# A nanobody against an actinomycete thioesterase

## The starting design

The starting design is a nanobody (VHH) that sits across a helical face and a neighbouring strand of a thioesterase from Actinomycetes. All structures and outcomes here come from prediction, and none has been measured.

Target sequence: MDAYGHVNNVVYLRYLEEARVDMLFVHAPTQGASRLAEGVVVAKHEIEYLKPLRFRPEPIRVETWVTRVENASFRLAYEVRDPDVVYARAASVMVPYDLVENRPRRLLPEERKVLETFLEAA

Starting nanobody: QLQLVESGGGLVQPGGSLRLSCEASGFTVSDNSMAWYRQAPGKQRELVAFILISGKIRYADSVKGRFTISRDNAKNTVYLQMNSLRPEDTAIYYCAKLHWDGLFIYFFYWGKGTPVTVSS

Backbone model:
Amino acid sequence: MDAYGHVNNVVYLRYLEEARVDMLFVHAPTQGASRLAEGVVVAKHEIEYLKPLRFRPEPIRVETWVTRVENASFRLAYEVRDPDVVYARAASVMVPYDLVENRPRRLLPEERKVLETFLEAA
Amino acid sequence: QLQLVESGGGLVQPGGSLRLSCEASGFTVSDNSMAWYRQAPGKQRELVAFILISGKIRYADSVKGRFTISRDNAKNTVYLQMNSLRPEDTAIYYCAKLHWDGLFIYFFYWGKGTPVTVSS
């Protein structure tokens, strides 16, 4: 929170992280893509701050969806919002990762199938 | 040194209850996303319950209404209350902590597991 009672940039990133965790490590594994929990990398992240968000007790809505699924990566999009206001938009490039071999790996067919259930056009 | 120690597993009849505990050391449970997973013989490890840093809770469809995840910050412990147990709930139950390595990589630290057997 900044001196004027607004949400600072770091807090936005925490909101996006929680939404990403919820999708990738809660929703995706319950649909059969459990190996994403064994490692995934945020290869790129972009955020655009559109309107100031006041610090408040009510939860903020973070919408998250998949915009693209490639052989060895997938792209997420985010909006931090209320019903009529978008405070921030963001995108991430995510890469499945093999912690044992310490390198990127390809998406498994099962993982691709699950990620495609979250797919929405960019 | 990060450590997760599960306890409370055992043999129970169908319809019975068990409470699993996961005592954490080397980190604070309320500052981390924590989960319970389970693995039945011959099956993949599956999510059972997840508690996010914000306190938001998620359950697998198969356990909704029967299982409750909670945490006790004073004891640095995560619990799984399992009611109305069924033979399908037979598995090794693992406590897990979602870790961010400070760079770019997410992965889980896993406990050793505690076995639960539901049979008559």
């Amino acid at each position: 929170m900044d001196a004027y009672g607004h949400v600072n940039n770091v807090v936005y990133l925490r909101y996006l992280e929680e939404a990403r965790v919820d999708m990738l490590f809660v929703h995706a594994p319950t649909q059969g893509a459990s190996r994403l929990a064994e490692g995934v990398v945020v290869a790129k992240h972009e955020i655009e701050y559109l309107k100031p968000l006041r610090f408040r007790p009510e939860p903020i809505r973070v919408e998250t969806w998949v915009t693209r699924v490639e052989n060895a990566s997938f792209r997420l999009a985010y909006e931090v919002r209320d019903p009529d206001v978008v405070y921030a938009r963001a995108a991430s490039v995510m890469v499945p990762y093999d912690l044992v071999e310490n390198r990127p790996r390809r998406l498994l067919p099962e993982e691709r199938k699950v990620l495609e259930t979250f797919l929405e056009a960019a | 040194q990060l450590q997760l120690v599960e306890s409370g597993g055992g043999l129970v009849q169908p319809g019975g209850s068990l409470r699993l505990s996961c005592e954490a050391s080397g980190f604070t449970v309320s500052d981390n996303s924590m989960a319970w997973y389970r693995q039945a013989p011959g099956k993949q490890r599956e999510l059972v319950a997840f508690i996010l840093i914000s306190g938001k809770i998620r359950y697998a469809d198969s356990v909704k209404g029967r299982f409750t995840i909670s945490r006790d910050n004073a004891k640095n412990t995560v619990y799984l209350q399992m009611n109305s147990l069924r033979p399908e709930d037979t598995a090794i139950y693992y406590c897990a902590k979602l870790h961010w390595d400070g760079l770019f990589i997410y992965f889980f630290y896993w406990g050793k597991g505690t076995p639960v057997t539901v049979s008559s």

Residues are numbered sequentially along each chain, not by an antibody scheme.

The target's helical face places acidic E17, E18 and D22 beside hydrophobic V21, F25 and V26. The nanobody covers much of it with F50, L52, S54 and R58 of CDR2, alongside framework residues Y37 and L47. In CDR3, L98 and F108 rest on target F25, while F104 and Y106 form backbone hydrogen bonds with the target strand at V42 and V40. Binder I105 and F107 reach target Y97 and L99, respectively.

All mutations are in the nanobody. Each variant is built on and compared with the reference, the best design up to that point.

## CDR2 on the helical face

R58F is expected to hurt badly. The arginine forms a salt bridge with target D22 and lies against V26, whereas the phenylalanine variant cannot be placed on the target with confidence. A ring can neither pair with a carboxylate nor donate a hydrogen bond to it, which is a plausible cause.

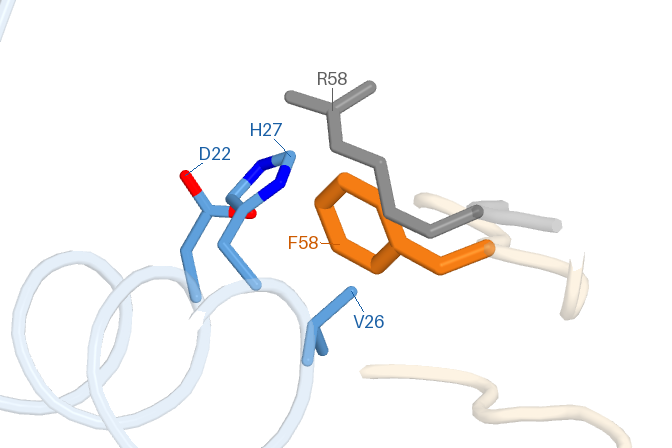
R58F beside target D22, V26 and H27, with the old side chain in gray, the new one in orange and target residues in blue. Each close-up shows one of several predicted models, with close polar atoms joined by dashes; the text counts only contacts that most of the models share.

L52F is expected to help, and this variant becomes the reference. Leucine touches target E18 and V21, and phenylalanine extends that contact to D22. The broader side chain probably covers the helix better, even though binder F50 loses contact with target F25 and binder S54 loses its backbone hydrogen bond to target E18.

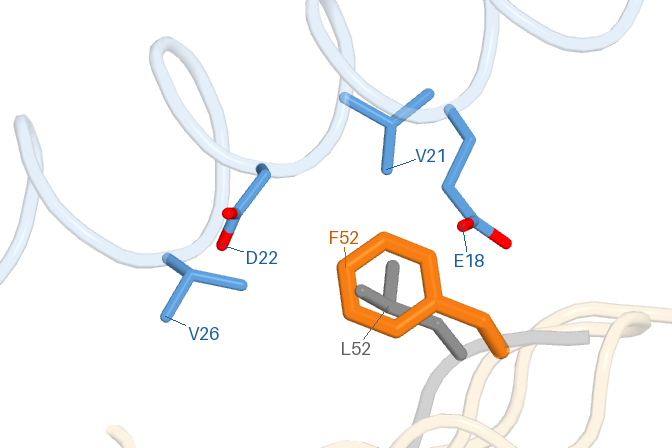
L52F with target E18, V21, D22 and V26.

## CDR3 at the target loop

For F107L, little change is expected, so phenylalanine stays. Both side chains lie against target L99, suggesting that this contact does not require a ring. Binder Y106 loses its hydrogen bond to target E17 at no evident cost.

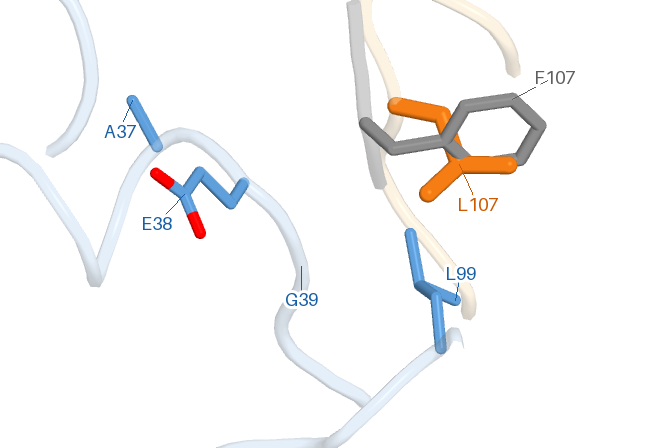
F107L near target A37, E38, G39 and L99.

## CDR2 around target D22

F52N is expected to hurt severely. The reference phenylalanine spans target E18, V21 and D22, but with asparagine no reliable binding arrangement is predicted. A short polar amide is presumably a poor substitute for a ring over the nonpolar valine.

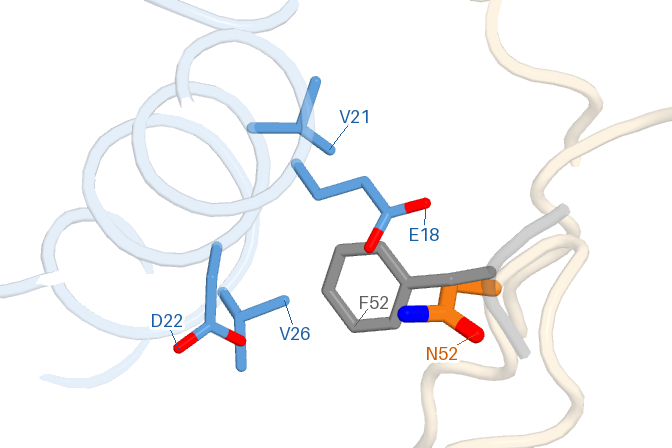
F52N facing target E18, V21, D22 and V26.

R58N is expected to hurt, and arginine is retained. Asparagine still touches target V26, but offers D22 a neutral hydrogen bond in place of the salt bridge. Because both partners remain in contact, the likely loss is the positive charge or arginine's reach.

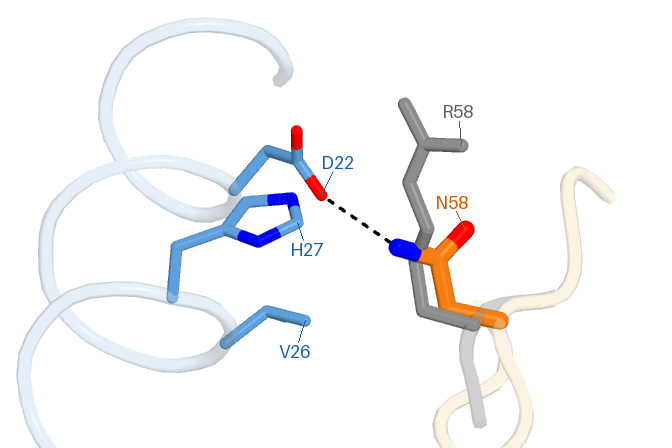
R58N next to target D22, V26 and H27.

## CDR1 and CDR3 around target V21

The CDR1 mutation S33Y is expected to help and is carried forward. Serine has no consistent contact with the target, whereas tyrosine hydrogen-bonds to target E17 and lies along E17, E18 and V21. It appears to suit this mixed surface, offering a ring to the nonpolar atoms and a hydroxyl to the acid. Nearby, binder F52 now reaches target V26 and binder S54 regains its backbone bond to target E18, while binder Y106 loses a hydrogen bond to target R20.

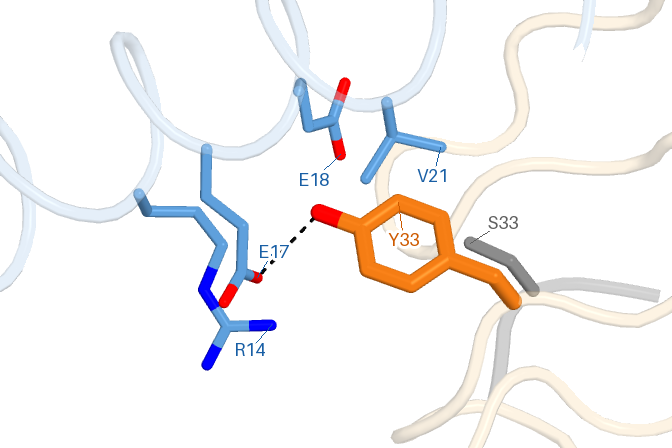
S33Y with target R14, E17, E18 and V21.

In CDR3, L98F is expected to hurt and is not kept. Leucine touches both target V21 and F25, and phenylalanine only F25. Binder W100 gains contact with target E17, but the loop loses the F104 backbone bond to target V42, the I105 contact with target V41 and the Y106 hydrogen bond to target E17. The extra bulk may be pushing CDR3 out of position.

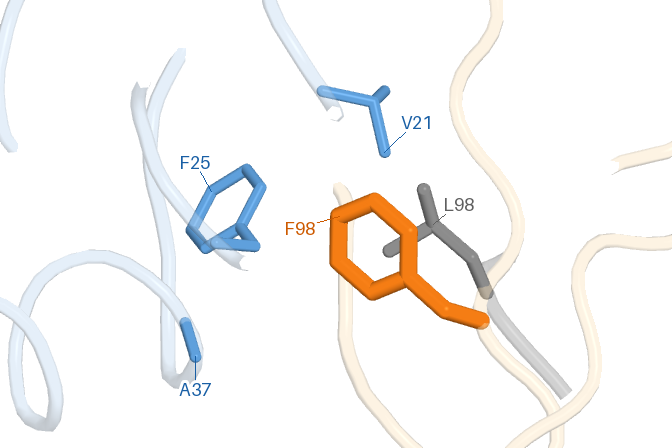
L98F beside target V21, F25 and A37.

## CDR3 along the target strand

Together, W100S/F104G/I105L/F107Y are expected to help, giving a new reference. S100 hydrogen-bonds to target E17, where tryptophan has no stable contact. G104 preserves the bond to target V42, which runs between backbones and needs no side chain. Position 105 moves from target V41 and Y97 to L99, and position 107 stays on L99. Binder Y106 stops touching target V42. Since the mutations arrive together, the gain cannot be assigned to any one of them.

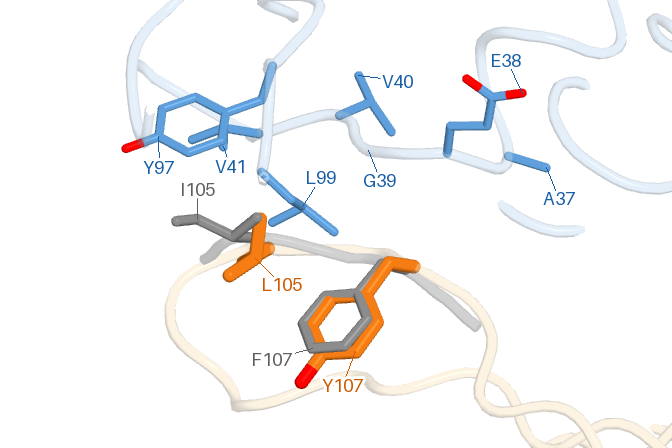
I105L and F107Y among target residues A37 to V41, Y97 and L99.

The reversion L105I is expected to make no real difference, so leucine remains. Isoleucine gives up target L99 and only grazes V40 and V41. This suggests that leucine at 105 is not essential to the preceding gain.

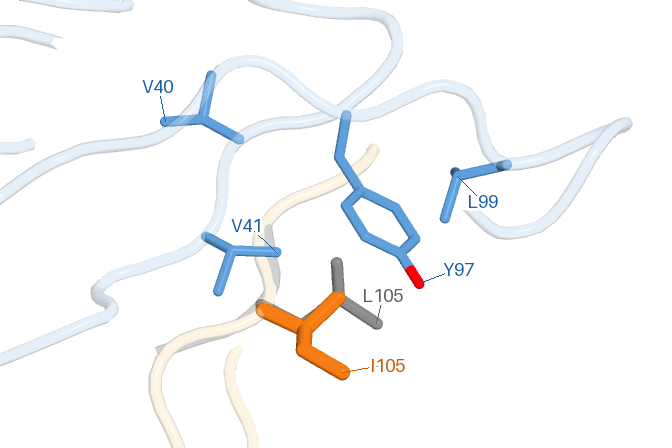
L105I near target V40, V41, Y97 and L99.

## Across the helical face

S54M is expected neither to help nor to hurt, and serine is kept. Methionine retains the backbone hydrogen bond to target E18 and trades serine's side-chain bond for packing against target R14, Y15 and E18. The two kinds of contact seem roughly to balance.

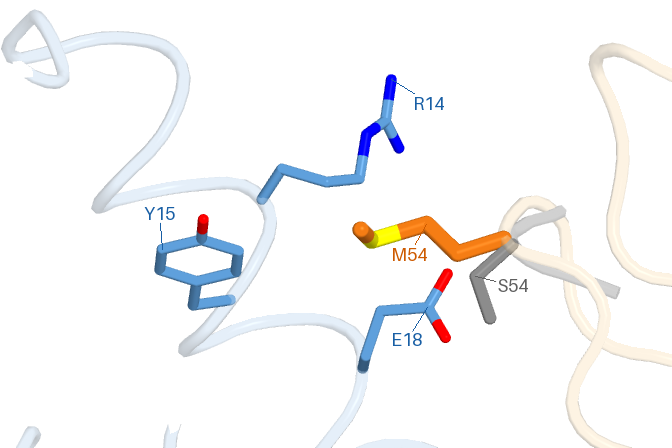
S54M with target R14, Y15 and E18.

The combination Y33G/R58I/L103V/Y107Q is expected to hurt greatly. Glycine removes the tyrosine's contacts with target E17, E18 and V21. I58 still touches target D22 and V26 but cannot form a salt bridge. Less changes in CDR3, where position 103 still only brushes target V42 and Q107 stays on target L99. Also lost are binder K56's salt bridge to target D22 and the contacts of binder F52 and L98 with target V26 and F25, respectively. Positions 33 and 58 are the likelier causes, although this variant does not separate them from the others.

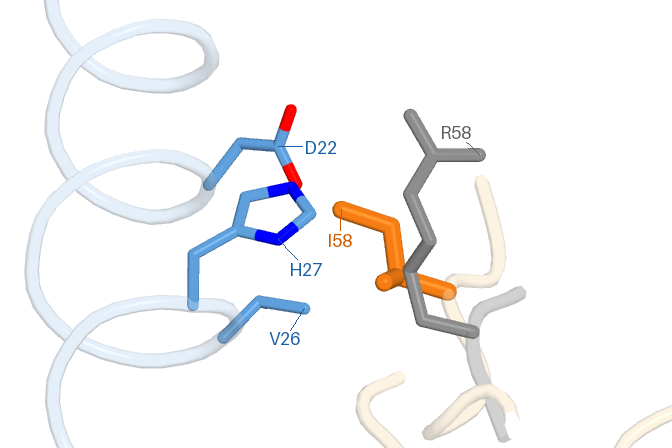
R58I beside target D22, V26 and H27.

F52V is also expected to hurt a great deal. Phenylalanine covers target E18, V21, D22 and V26, of which valine reaches only E18, and binder K56 loses its salt bridge to target D22. New contacts from binder Y37 and F50 to target F25 do not compensate. Taken with leucine and asparagine at this position, the result suggests that size and shape matter as well as hydrophobicity.

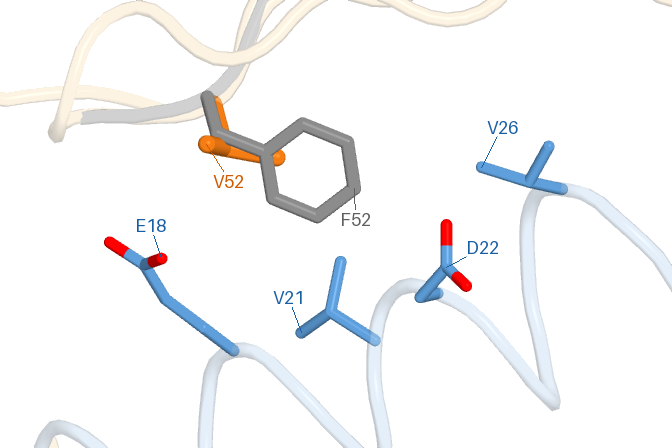
F52V facing target E18, V21, D22 and V26.

## Around target E17

Y106I is expected to be about neutral, leaving the reference unchanged. Tyrosine hydrogen-bonds to target E17 and R20 and lies against E17, V21, F25 and V40. Isoleucine keeps just the F25 contact and the backbone bond to V40, and binder S100 also loses its bond to target E17. The contacts do not readily explain why so much can go, though the two that remain may be the important ones.

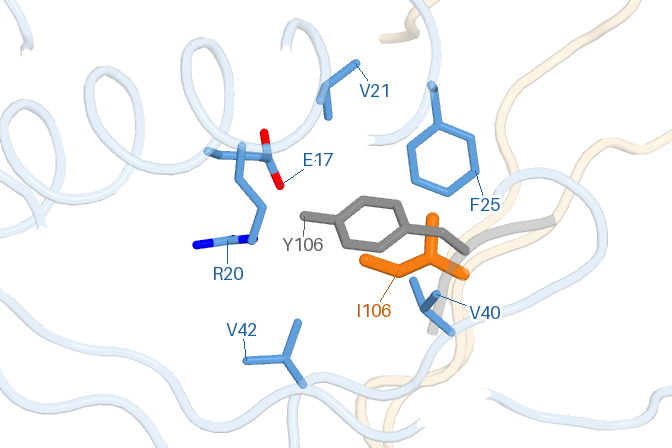
Y106I among target E17, R20, V21, F25, V40 and V42.

With Y33R, the change is expected to hurt substantially. Arginine forms a salt bridge with target E17 and still touches V21, but tyrosine's packing on E17 and E18 disappears, as does the backbone bond from binder S54 to target E18. A complementary charge apparently cannot replace the ring's fit here.

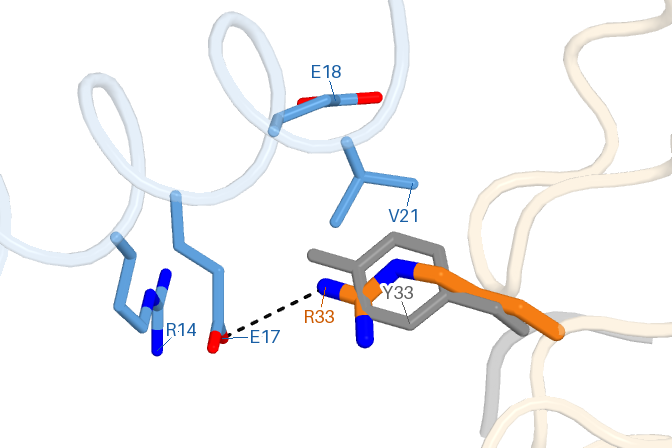
Y33R with target R14, E17, E18 and V21.

Y33K/F52L/S54N/R58K is expected to hurt sharply and is not adopted. K33, like arginine there, pairs with target E17 and touches V21 without tyrosine's wider coverage. L52 makes no lasting contact, and N54 only skims target E18, to which serine hydrogen-bonds. K58 preserves arginine's contacts with target D22 and V26, although binder K56 loses its own salt bridge. Binder Y37 gains a hydrogen bond to the backbone of target F25. Removing both rings is a plausible explanation, but the individual effects are not isolated.

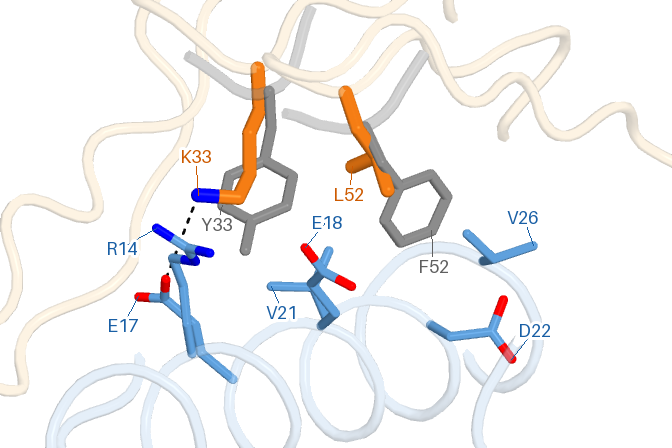
Y33K and F52L over target R14, E17, E18, V21, D22 and V26.

## The whole interface

The best design overall carries S33Y/L52F/W100S/F104G/I105L/F107Y and is predicted to be far better than the starting design, with a confidently modelled interface.

Final nanobody: QLQLVESGGGLVQPGGSLRLSCEASGFTVSDNYMAWYRQAPGKQRELVAFIFISGKIRYADSVKGRFTISRDNAKNTVYLQMNSLRPEDTAIYYCAKLHSDGLGLYYFYWGKGTPVTVSS

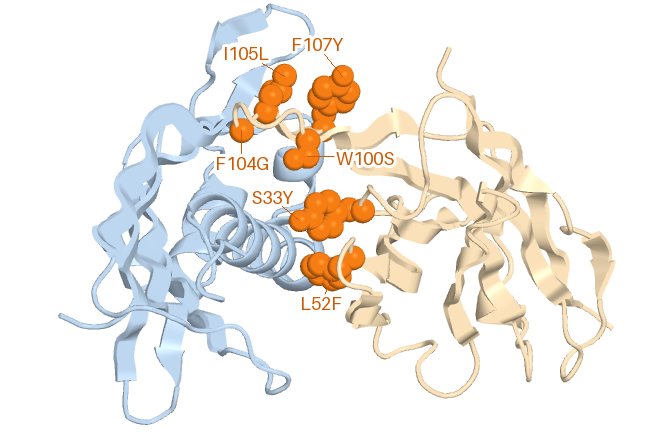
The final complex, with the target in pale blue, the nanobody in pale orange and side chains that differ from the start as orange spheres.

The predictions favor aromatic coverage of the target's helical face, with tyrosine at binder position 33 over target E17, E18 and V21, and phenylalanine at 52 stretching from target E18 to V26. They also favor arginine at 58, which joins binder K56 in pairing with target D22, and leucine over phenylalanine at 98, against target V21 and F25.

Further along CDR3, the favored designs keep backbone hydrogen bonds to target V40 and V42 and hydrophobic contact with F25. Side-chain choice appears freer here, as binder positions 105, 106 and 107 each accept another hydrophobic residue, and so does 54 in CDR2. The changes to avoid are a small or polar residue at 52, loss of the positive charge at 58, added bulk at 98, and replacing the ring at 33, even in exchange for a salt bridge.